Engineer: The target is a DUF465 domain-containing protein from Histidinibacterium lentulum.

Target sequence: MVRRGRGETETMQQDPFIQSTEARLAALRHQMRSAERTTRLEQSRAVPDLATLQQLAADRRHLSEEIQRYEGILRTLARTVSPFGAPGRRGG

Starting minibinder: SEREKLREILKQRLRIAIEQIEEAEARAKNPEAIERFDDIKDAFEAMLEFLDENPDEQDEEVLRRLDTLLKQLYKQLPKLEAAVEAEDDD

Co-folded model of the target and the binder:
């Protein structure tokens, strides 16, 4: 019986709150990559601006904290929607 | 309106649940228990943000689905609270 049905995944995909949360995490990750690239560019300048680097570091710390929060939220929601979704990995 | 009443009820339940979690966290000493409480609290806080940020997009169906998630998460709290109380026993 080969079923690629993702009934649990379909339930999460259909939930507007869960979809909004996933979109926010994706946006945060894109912002983090952008901040990382901007940091590397500033560090490559002949005379890097220390105030700019400090602001970028604060932004990256804030983004890291937000990413961790949203990753935790999604893990919690996935456990709530699919309480048996993890046993195969833990057994392993 | 009925939607505004539902939103108000959900917000009130979320605030009460968050306070309940914060009281349990104040007593918990096990880092794993605290982390589990924080995960649920973060989800409730995200639900409050969702309710505030998109009021015009929140039909009754959206609010009912959120209420279902809230109730499912809330059912986990008694088990976590019992684990915190067991930590204080010898």
């Amino acid at each position: 019986m080969v079923r690629r049905g993702r009934g649990e995944t379909e339930t999460m995909q259909q939930d507007p709150f869960i979809q909004s949360t996933e979109a926010r995490l994706a946006a945060l990750r894109h912002q983090m990559r952008s901040a990382e690239r901007t940091t590397r560019l500033e560090q490559s300048r002949a005379v890097p601006d220390l105030a700019t680097l400090q602001q970028l570091a604060a932004d990256r710390r804030h983004l890291s904290e937000e990413i961790q929060r949203y990753e935790g939220i999604l893990r919690t929601l996935a456990r709530t929607v699919s309480p048996f979704g993890a046993p195969g990995r833990r057994g392993g | 309106s009925e939607r505004e009443k539902l939103r108000e009820i959900l917000k009130q339940r979320l605030r009460i649940a968050i306070e309940q979690i914060e009281e349990a966290e104040a007593r918990a000493k096990n880092p794993e228990a605290i982390e589990r409480f924080d995960d649920i609290k973060d989800a409730f806080e995200a639900m409050l943000e969702f309710l505030d940020e998109n009021p015009d997009e929140q039909d009754e169906e959206v609010l009912r689905r959120l209420d279902t998630l809230l109730k499912q998460l809330y059912k986990q709290l008694p088990k976590l609270e019992a684990a915190v109380e067991a930590e204080d026993d010898d």

Analyst: The structures are computed, and every change in binding reflects how a structure prediction model scores the interface, not a measurement.

Engineer: The first mutant changes the binder from F to Y at position 50 and L to A at position 66. Both old residues lie against target F17, and F50 also meets S20.

Analyst: Predicted affinity decreases sharply, and the binder has no reliable placement. Tyrosine keeps the ring, so the likelier cause is the hydrophobic bulk that alanine gives up beside target F17.

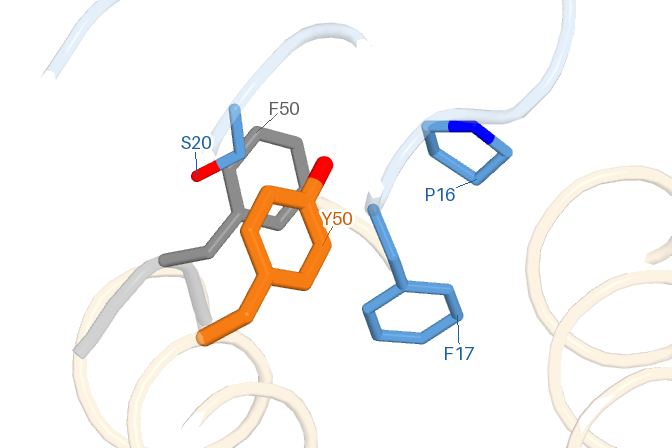
F to Y at position 50 near target P16, F17 and S20, with the old side chain gray, the new one orange and target residues blue. Throughout, dashed lines are the polar contacts of just the one model drawn; the text counts only contacts that most of the models share.

Engineer: What about R to S at position 65 and Q to T at position 72? R65 hydrogen-bonds to the backbone of target Q14, and Q72 rests on target T80.

Analyst: The pair is predicted to be strongly deleterious, leaving the binding mode uncertain. Both replacements are shorter and may fall short of those partners.

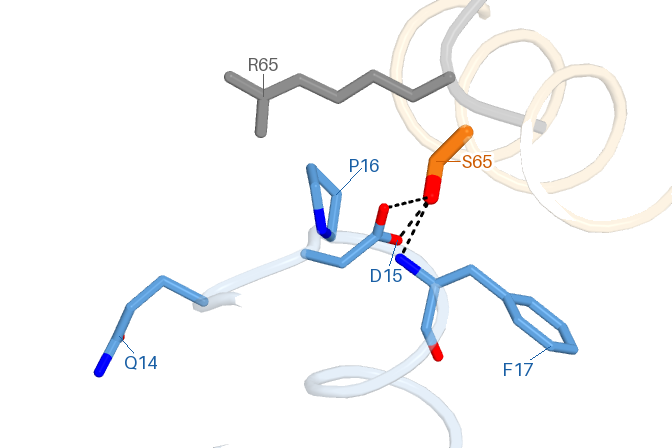
R to S at position 65, with target Q14, D15, P16 and F17.

Engineer: Next is F to V at position 50, the ring against target F17 and S20, with L to M at position 69, which contacts target I18.

Analyst: Predicted binding is greatly reduced, and no dependable arrangement emerges. Valine probably covers less of target F17, though the more flexible methionine could also contribute.

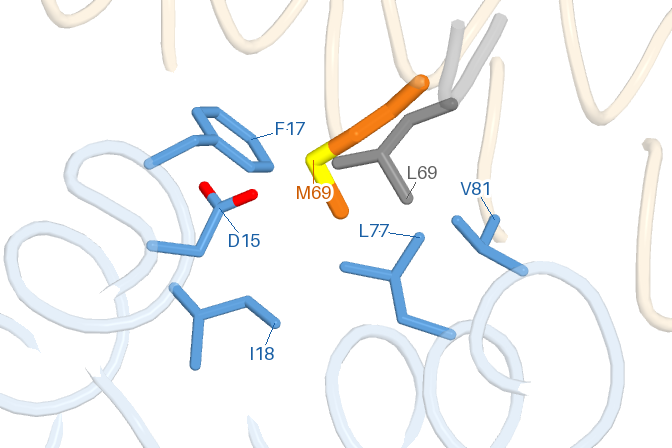
L to M at position 69, with target F17, I18 and L77.

Engineer: How about A to G at position 43 and E to M at position 45? A43 grazes target F17 and I73, while E45 forms a salt bridge with target R69.

Analyst: This mutant is far inferior by the score. The binder shifts, G43 only brushes target G72, I73 and T76, and M45 finds no stable partner. Binder R65 trades its hydrogen bond for a salt bridge with target D15, and binder Q76 loses its bond to target T80. Glycine may weaken the helix and its packing, but the mutations aren't separated.

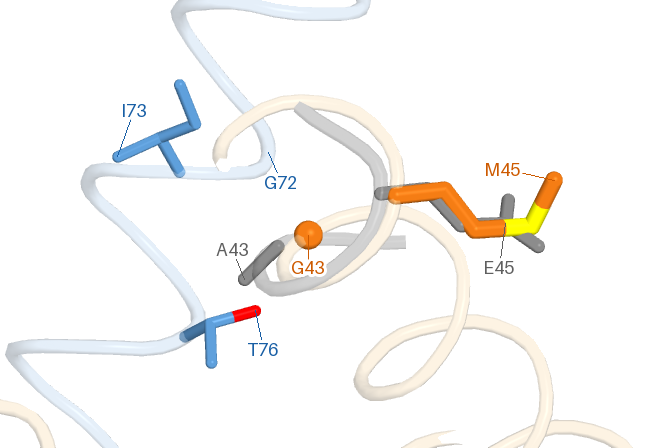
A to G at position 43 and E to M at position 45, with target G72, I73 and T76 and the old binder overlaid on the new pose.

Engineer: Take L to A at position 69 and L to F at position 73. These leucines meet target I18 and T80, respectively.

Analyst: They are predicted to destabilize the complex severely, and the model cannot settle on a placement. Alanine may leave a gap, or phenylalanine may crowd the target helix.

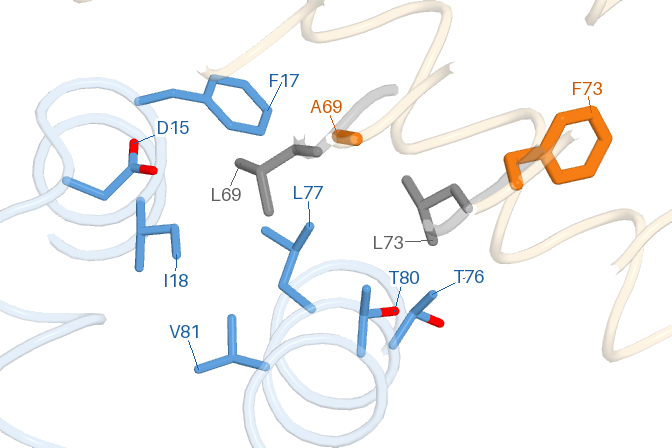
L to A at position 69 and L to F at position 73, overlaid on the parent's pose with target I18, L77 and T80.

Engineer: And A to L at position 46 with F to Y at position 50? Both old residues touch target F17, and F50 also reaches S20.

Analyst: Predicted affinity increases, so this becomes the parent. L46 spans target F17, T21, Y70 and I73, while Y50 keeps the old ring's contacts and binder R65 loses its hydrogen bond. Leucine plausibly fills hydrophobic space that alanine leaves empty, though it isn't tested alone.

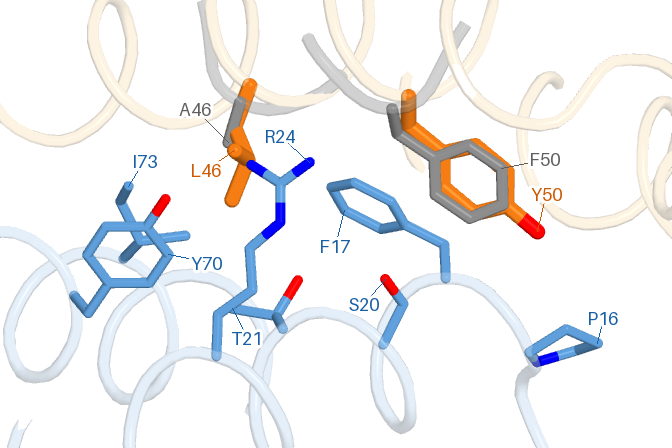
A to L at position 46 and F to Y at position 50, with target F17, S20, T21, Y70 and I73.

Engineer: Now R to E at position 36, Q to I at position 76 and A to K at position 83. In this parent, only Q76 has a steady partner, hydrogen-bonding to target T80.

Analyst: The set is predicted to be neutral, and the parent stays. I76 just skims target T80, E36 and K83 make no lasting contact, and binder L73 gains target L77. The hydrogen bond seems dispensable, or its loss is offset.

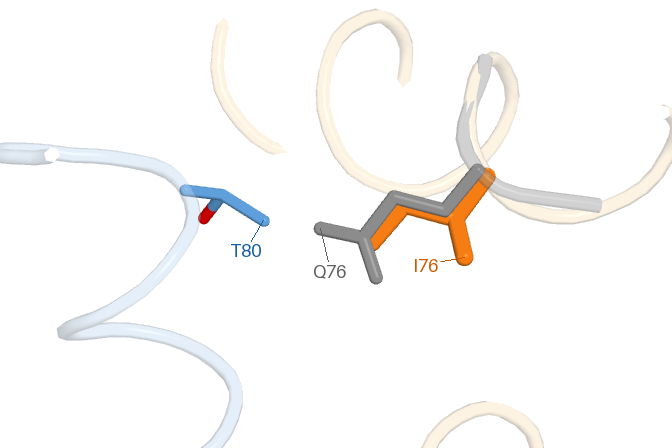
Q to I at position 76, with target T80.

Engineer: Suppose R to E at position 36 comes with E to D at position 45 and M to Y at position 47. M47 leans on target F17; the others have no steady contact here.

Analyst: Predicted binding is much reduced. Y47 still meets target F17, E36 and D45 remain unengaged, and binder D39 gains target G72. The contacts don't explain the drop, although tyrosine's bulk or aspartate's poor helix propensity might.

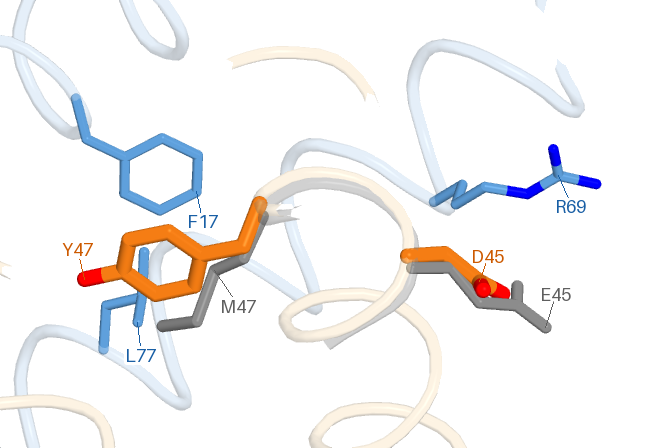
M to Y at position 47 and E to D at position 45, with target F17, R69 and L77.

Engineer: What of V to Y at position 62 with Q to I at position 76? V62 sits against target P16, and Q76 bonds to target T80.

Analyst: Predicted binding is essentially unchanged, so neither is kept. Y62 stays on target P16, and I76 hardly reaches T80. Binder D39 gains target G72 and a salt bridge with R75, and binder A43 settles against target I73. Gains and losses may cancel.

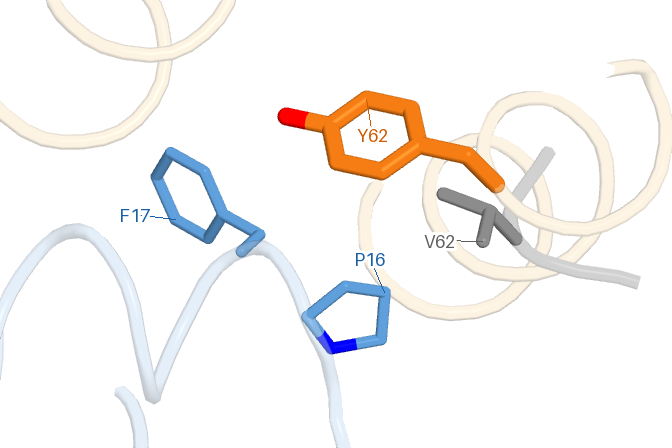
V to Y at position 62, with target P16 and F17.

Engineer: Another mutant has A to T at position 43, E to R at position 45 and V to Y at position 62. A43 lightly touches target F17 and I73, E45 is unengaged, and V62 contacts target P16.

Analyst: It is superior by the score, and all three mutations carry forward. T43 nestles against target I73 and L77. Y62 covers target D15 and P16, hydrogen-bonding to D15 and the F17 backbone, while R45 has no steady partner. Binder D39 engages target G72 and R75, binder Y50 gains target P16, and binder L69 leaves target I18. The added packing and hydrogen bonds probably help, but Y62 brings no net gain in the previous mutant, so credit belongs to the combination.

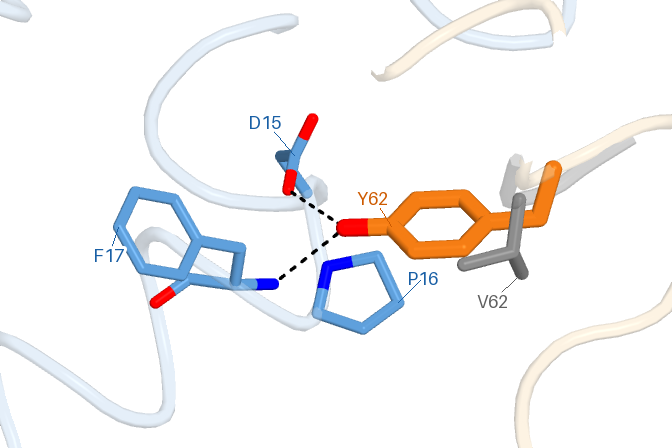
V to Y at position 62, with target D15, P16 and F17 and the old binder overlaid on the new pose.

Engineer: Consider Y to D at position 50, E to W at position 53 and Y to V at position 62. Y50 covers target P16, F17 and S20, E53 pairs with target R24, and Y62 holds target D15 through F17.

Analyst: Predicted affinity decreases steeply. D50 still touches target F17 and forms a salt bridge with R24, but binder E49 loses its own bridge there. W53 has no stable contact, and V62 merely grazes target P16. The new ion pair apparently cannot replace the lost rings and bridges.

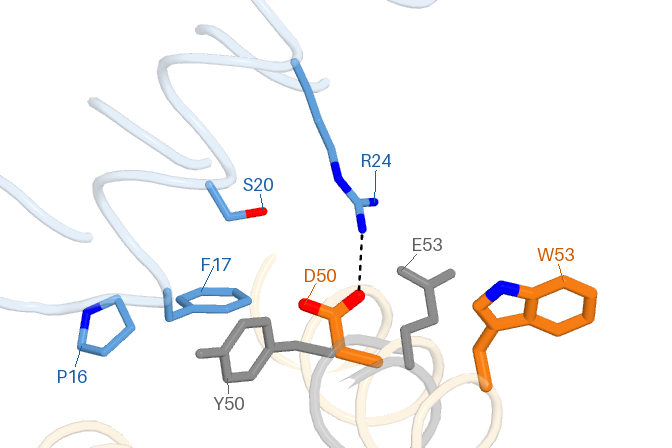
Y to D at position 50 and E to W at position 53, with target P16, F17, S20 and R24.

Engineer: Then L to K at position 46, M to E at position 47 and L to E at position 66? L46 spans target F17, T21, Y70 and I73; M47 contacts F17, and L66 brushes it.

Analyst: These are predicted to be highly deleterious, with no trustworthy binding mode. Burying charges around target F17 would cost them their water, which likely explains it.

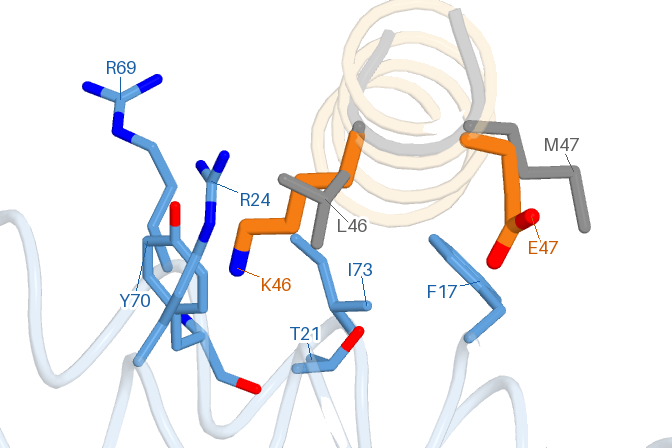
L to K at position 46 and M to E at position 47, overlaid on the parent's pose with target F17, T21, Y70 and I73.

Engineer: How do L to V at position 69 and Q to Y at position 72 fare? L69 now lies against target L77 and T80, and Q72 against T80.

Analyst: The mutant is inferior by the score. Y72 keeps target T80, but V69 contacts target P83 and F84 instead. Valine may be too short to reach L77.

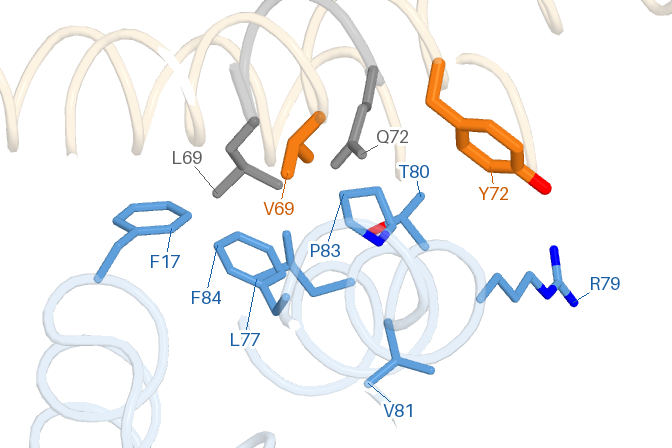
L to V at position 69 and Q to Y at position 72, with target L77, T80, P83 and F84.

Engineer: Next come E to D at position 35, L to T at position 46 and E to I at position 61. E35 skims target R75, L46 fills the space by target F17, and E61 has no steady partner.

Analyst: They are predicted to destabilize the complex greatly. T46 retains target F17 but loses T21, Y70 and I73, while D35 and I61 are unengaged. Threonine is probably too small and polar for this site.

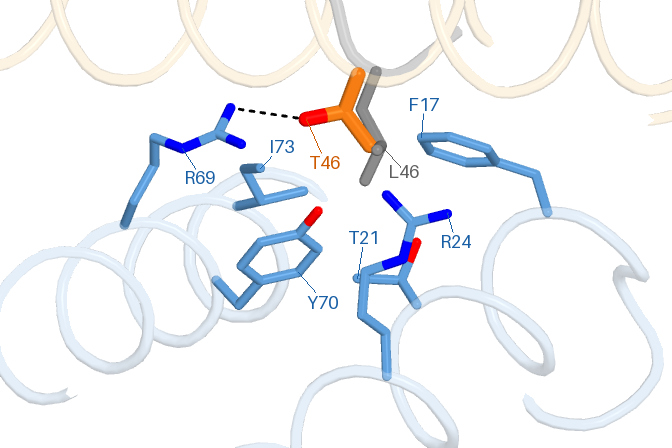
L to T at position 46, with target F17, T21, Y70 and I73.

Engineer: What happens with E to Y at position 61, still unengaged, and L to Q at position 69, which meets target L77 and T80?

Analyst: Predicted binding is sharply reduced. Y61 finds no partner, Q69 makes only glancing contacts, including target F17, I18, L77 and T80, and binder Y62 stops lying against target D15. A polar amide seems ill suited to these largely hydrophobic surroundings.

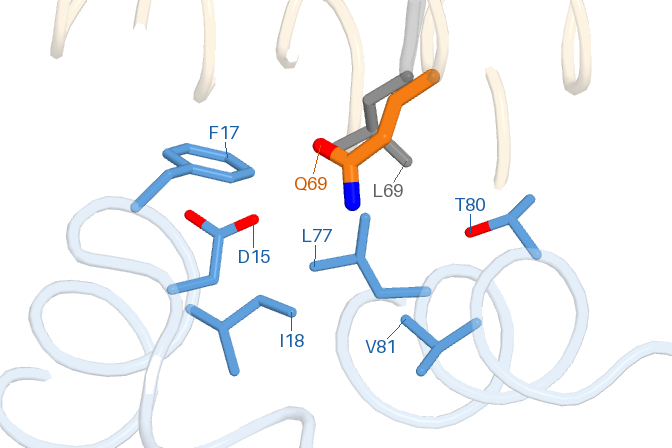
L to Q at position 69, with target F17, I18, L77 and T80.

Engineer: Take E to S at position 35, L to I at position 46 and R to I at position 65. E35 grazes target R75, L46 occupies its hydrophobic site, and R65 brushes target D15.

Analyst: Predicted affinity decreases by a wide margin. I46 keeps leucine's partners, S35 and I65 lose theirs, and binder D39 loses its salt bridge with target R75. The cause could be those polar losses or isoleucine's different branching.

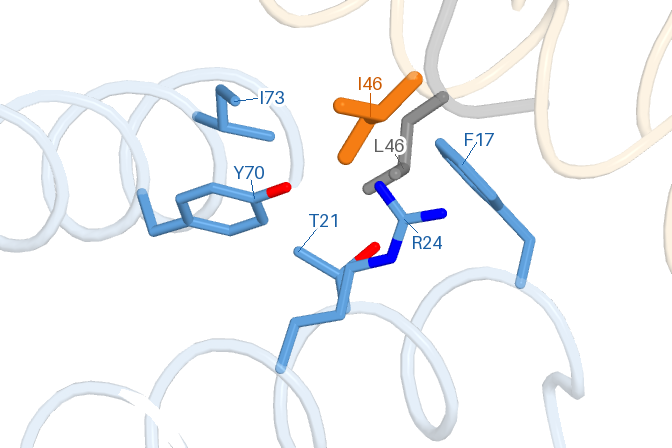
L to I at position 46, with target F17, T21, Y70 and I73.

Engineer: And D to Q at position 39, L to F at position 46 and Y to S at position 62? D39 engages target G72 and R75, L46 reaches from target F17 to I73, and Y62 holds target D15 through F17.

Analyst: This is far inferior by the score. Q39 loses the salt bridge, and S62 scarcely touches target P16. F46 gains target S20 and R24 but gives up I73. Each change could contribute, so phenylalanine alone can't be blamed.

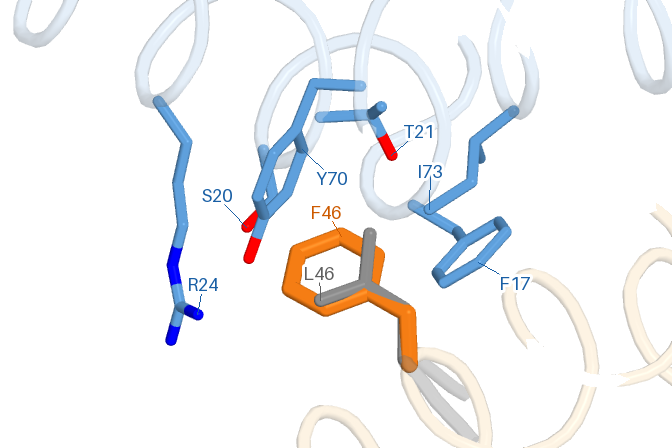
L to F at position 46, with target F17, S20, T21, R24, Y70 and I73.

Engineer: What about L to F at position 66 and L to V at position 73? L66 only brushes target F17, and L73 rests on target T80.

Analyst: The pair is predicted to be beneficial and is kept. F66 now lies against target F17, while V73 lightly touches target T76, L77 and T80. Binder T43 gains target T76, binder L69 gains target F17, and binder Q76 hydrogen-bonds to the backbone of target T76. The ring may enclose F17 better while the smaller valine lets the helices settle together.

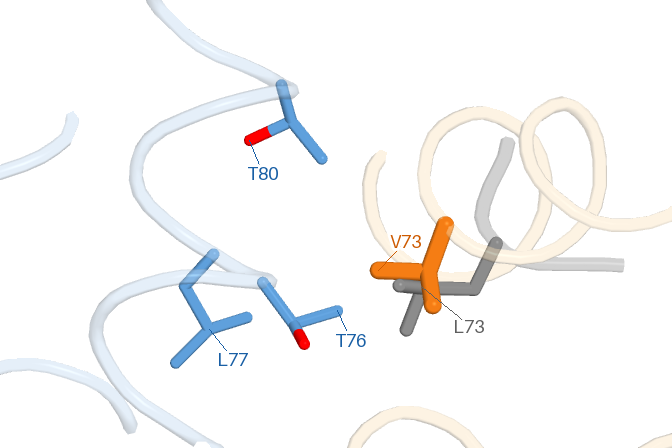
L to V at position 73, with target T76, L77 and T80.

Engineer: Which design is best overall?

Analyst: That one, which is far superior to the start by the score and has a confidently predicted interface. It carries T43, R45, L46, Y50, Y62, F66 and V73.

Final sequence: SEREKLREILKQRLRIAIEQIEEAEARAKNPEAIERFDDIKDTFRLMLEYLDENPDEQDEEYLRRFDTLLKQVYKQLPKLEAAVEAEDDD

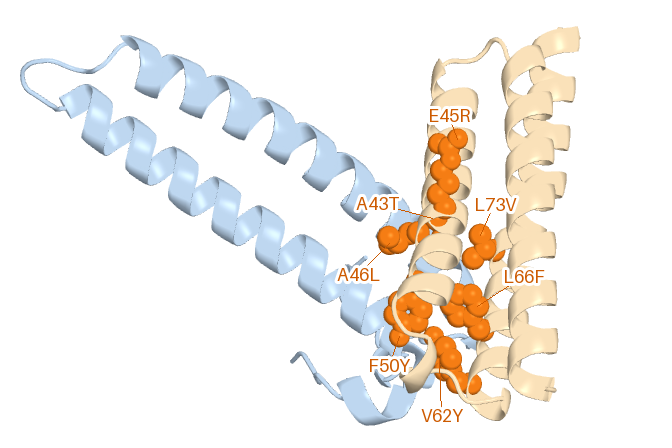
The final complex, with the target pale blue, the binder pale orange and side chains that differ from the start as orange spheres.

Engineer: So what does this target want from a binder?

Analyst: The predictions favor a hydrophobic enclosure around target F17, built from binder L46, M47, Y50, F66 and L69. They favor leucine at 46, reaching target T21, Y70 and I73, and at 69, reaching target L77 and T80. Rings suit 50 and 66, while tyrosine at 62 adds a hydrogen bond to target D15. Compact T43 and V73 fit along the target helix bearing T76 and L77. At the rim, acidic binder residues match target arginines, D39 with R75, and E49 and E53 with R24.

The predictions disfavor charged, polar or undersized side chains around target F17, and shortening 46 or 69. Every mutant combines mutations, so these preferences for individual positions remain inferences.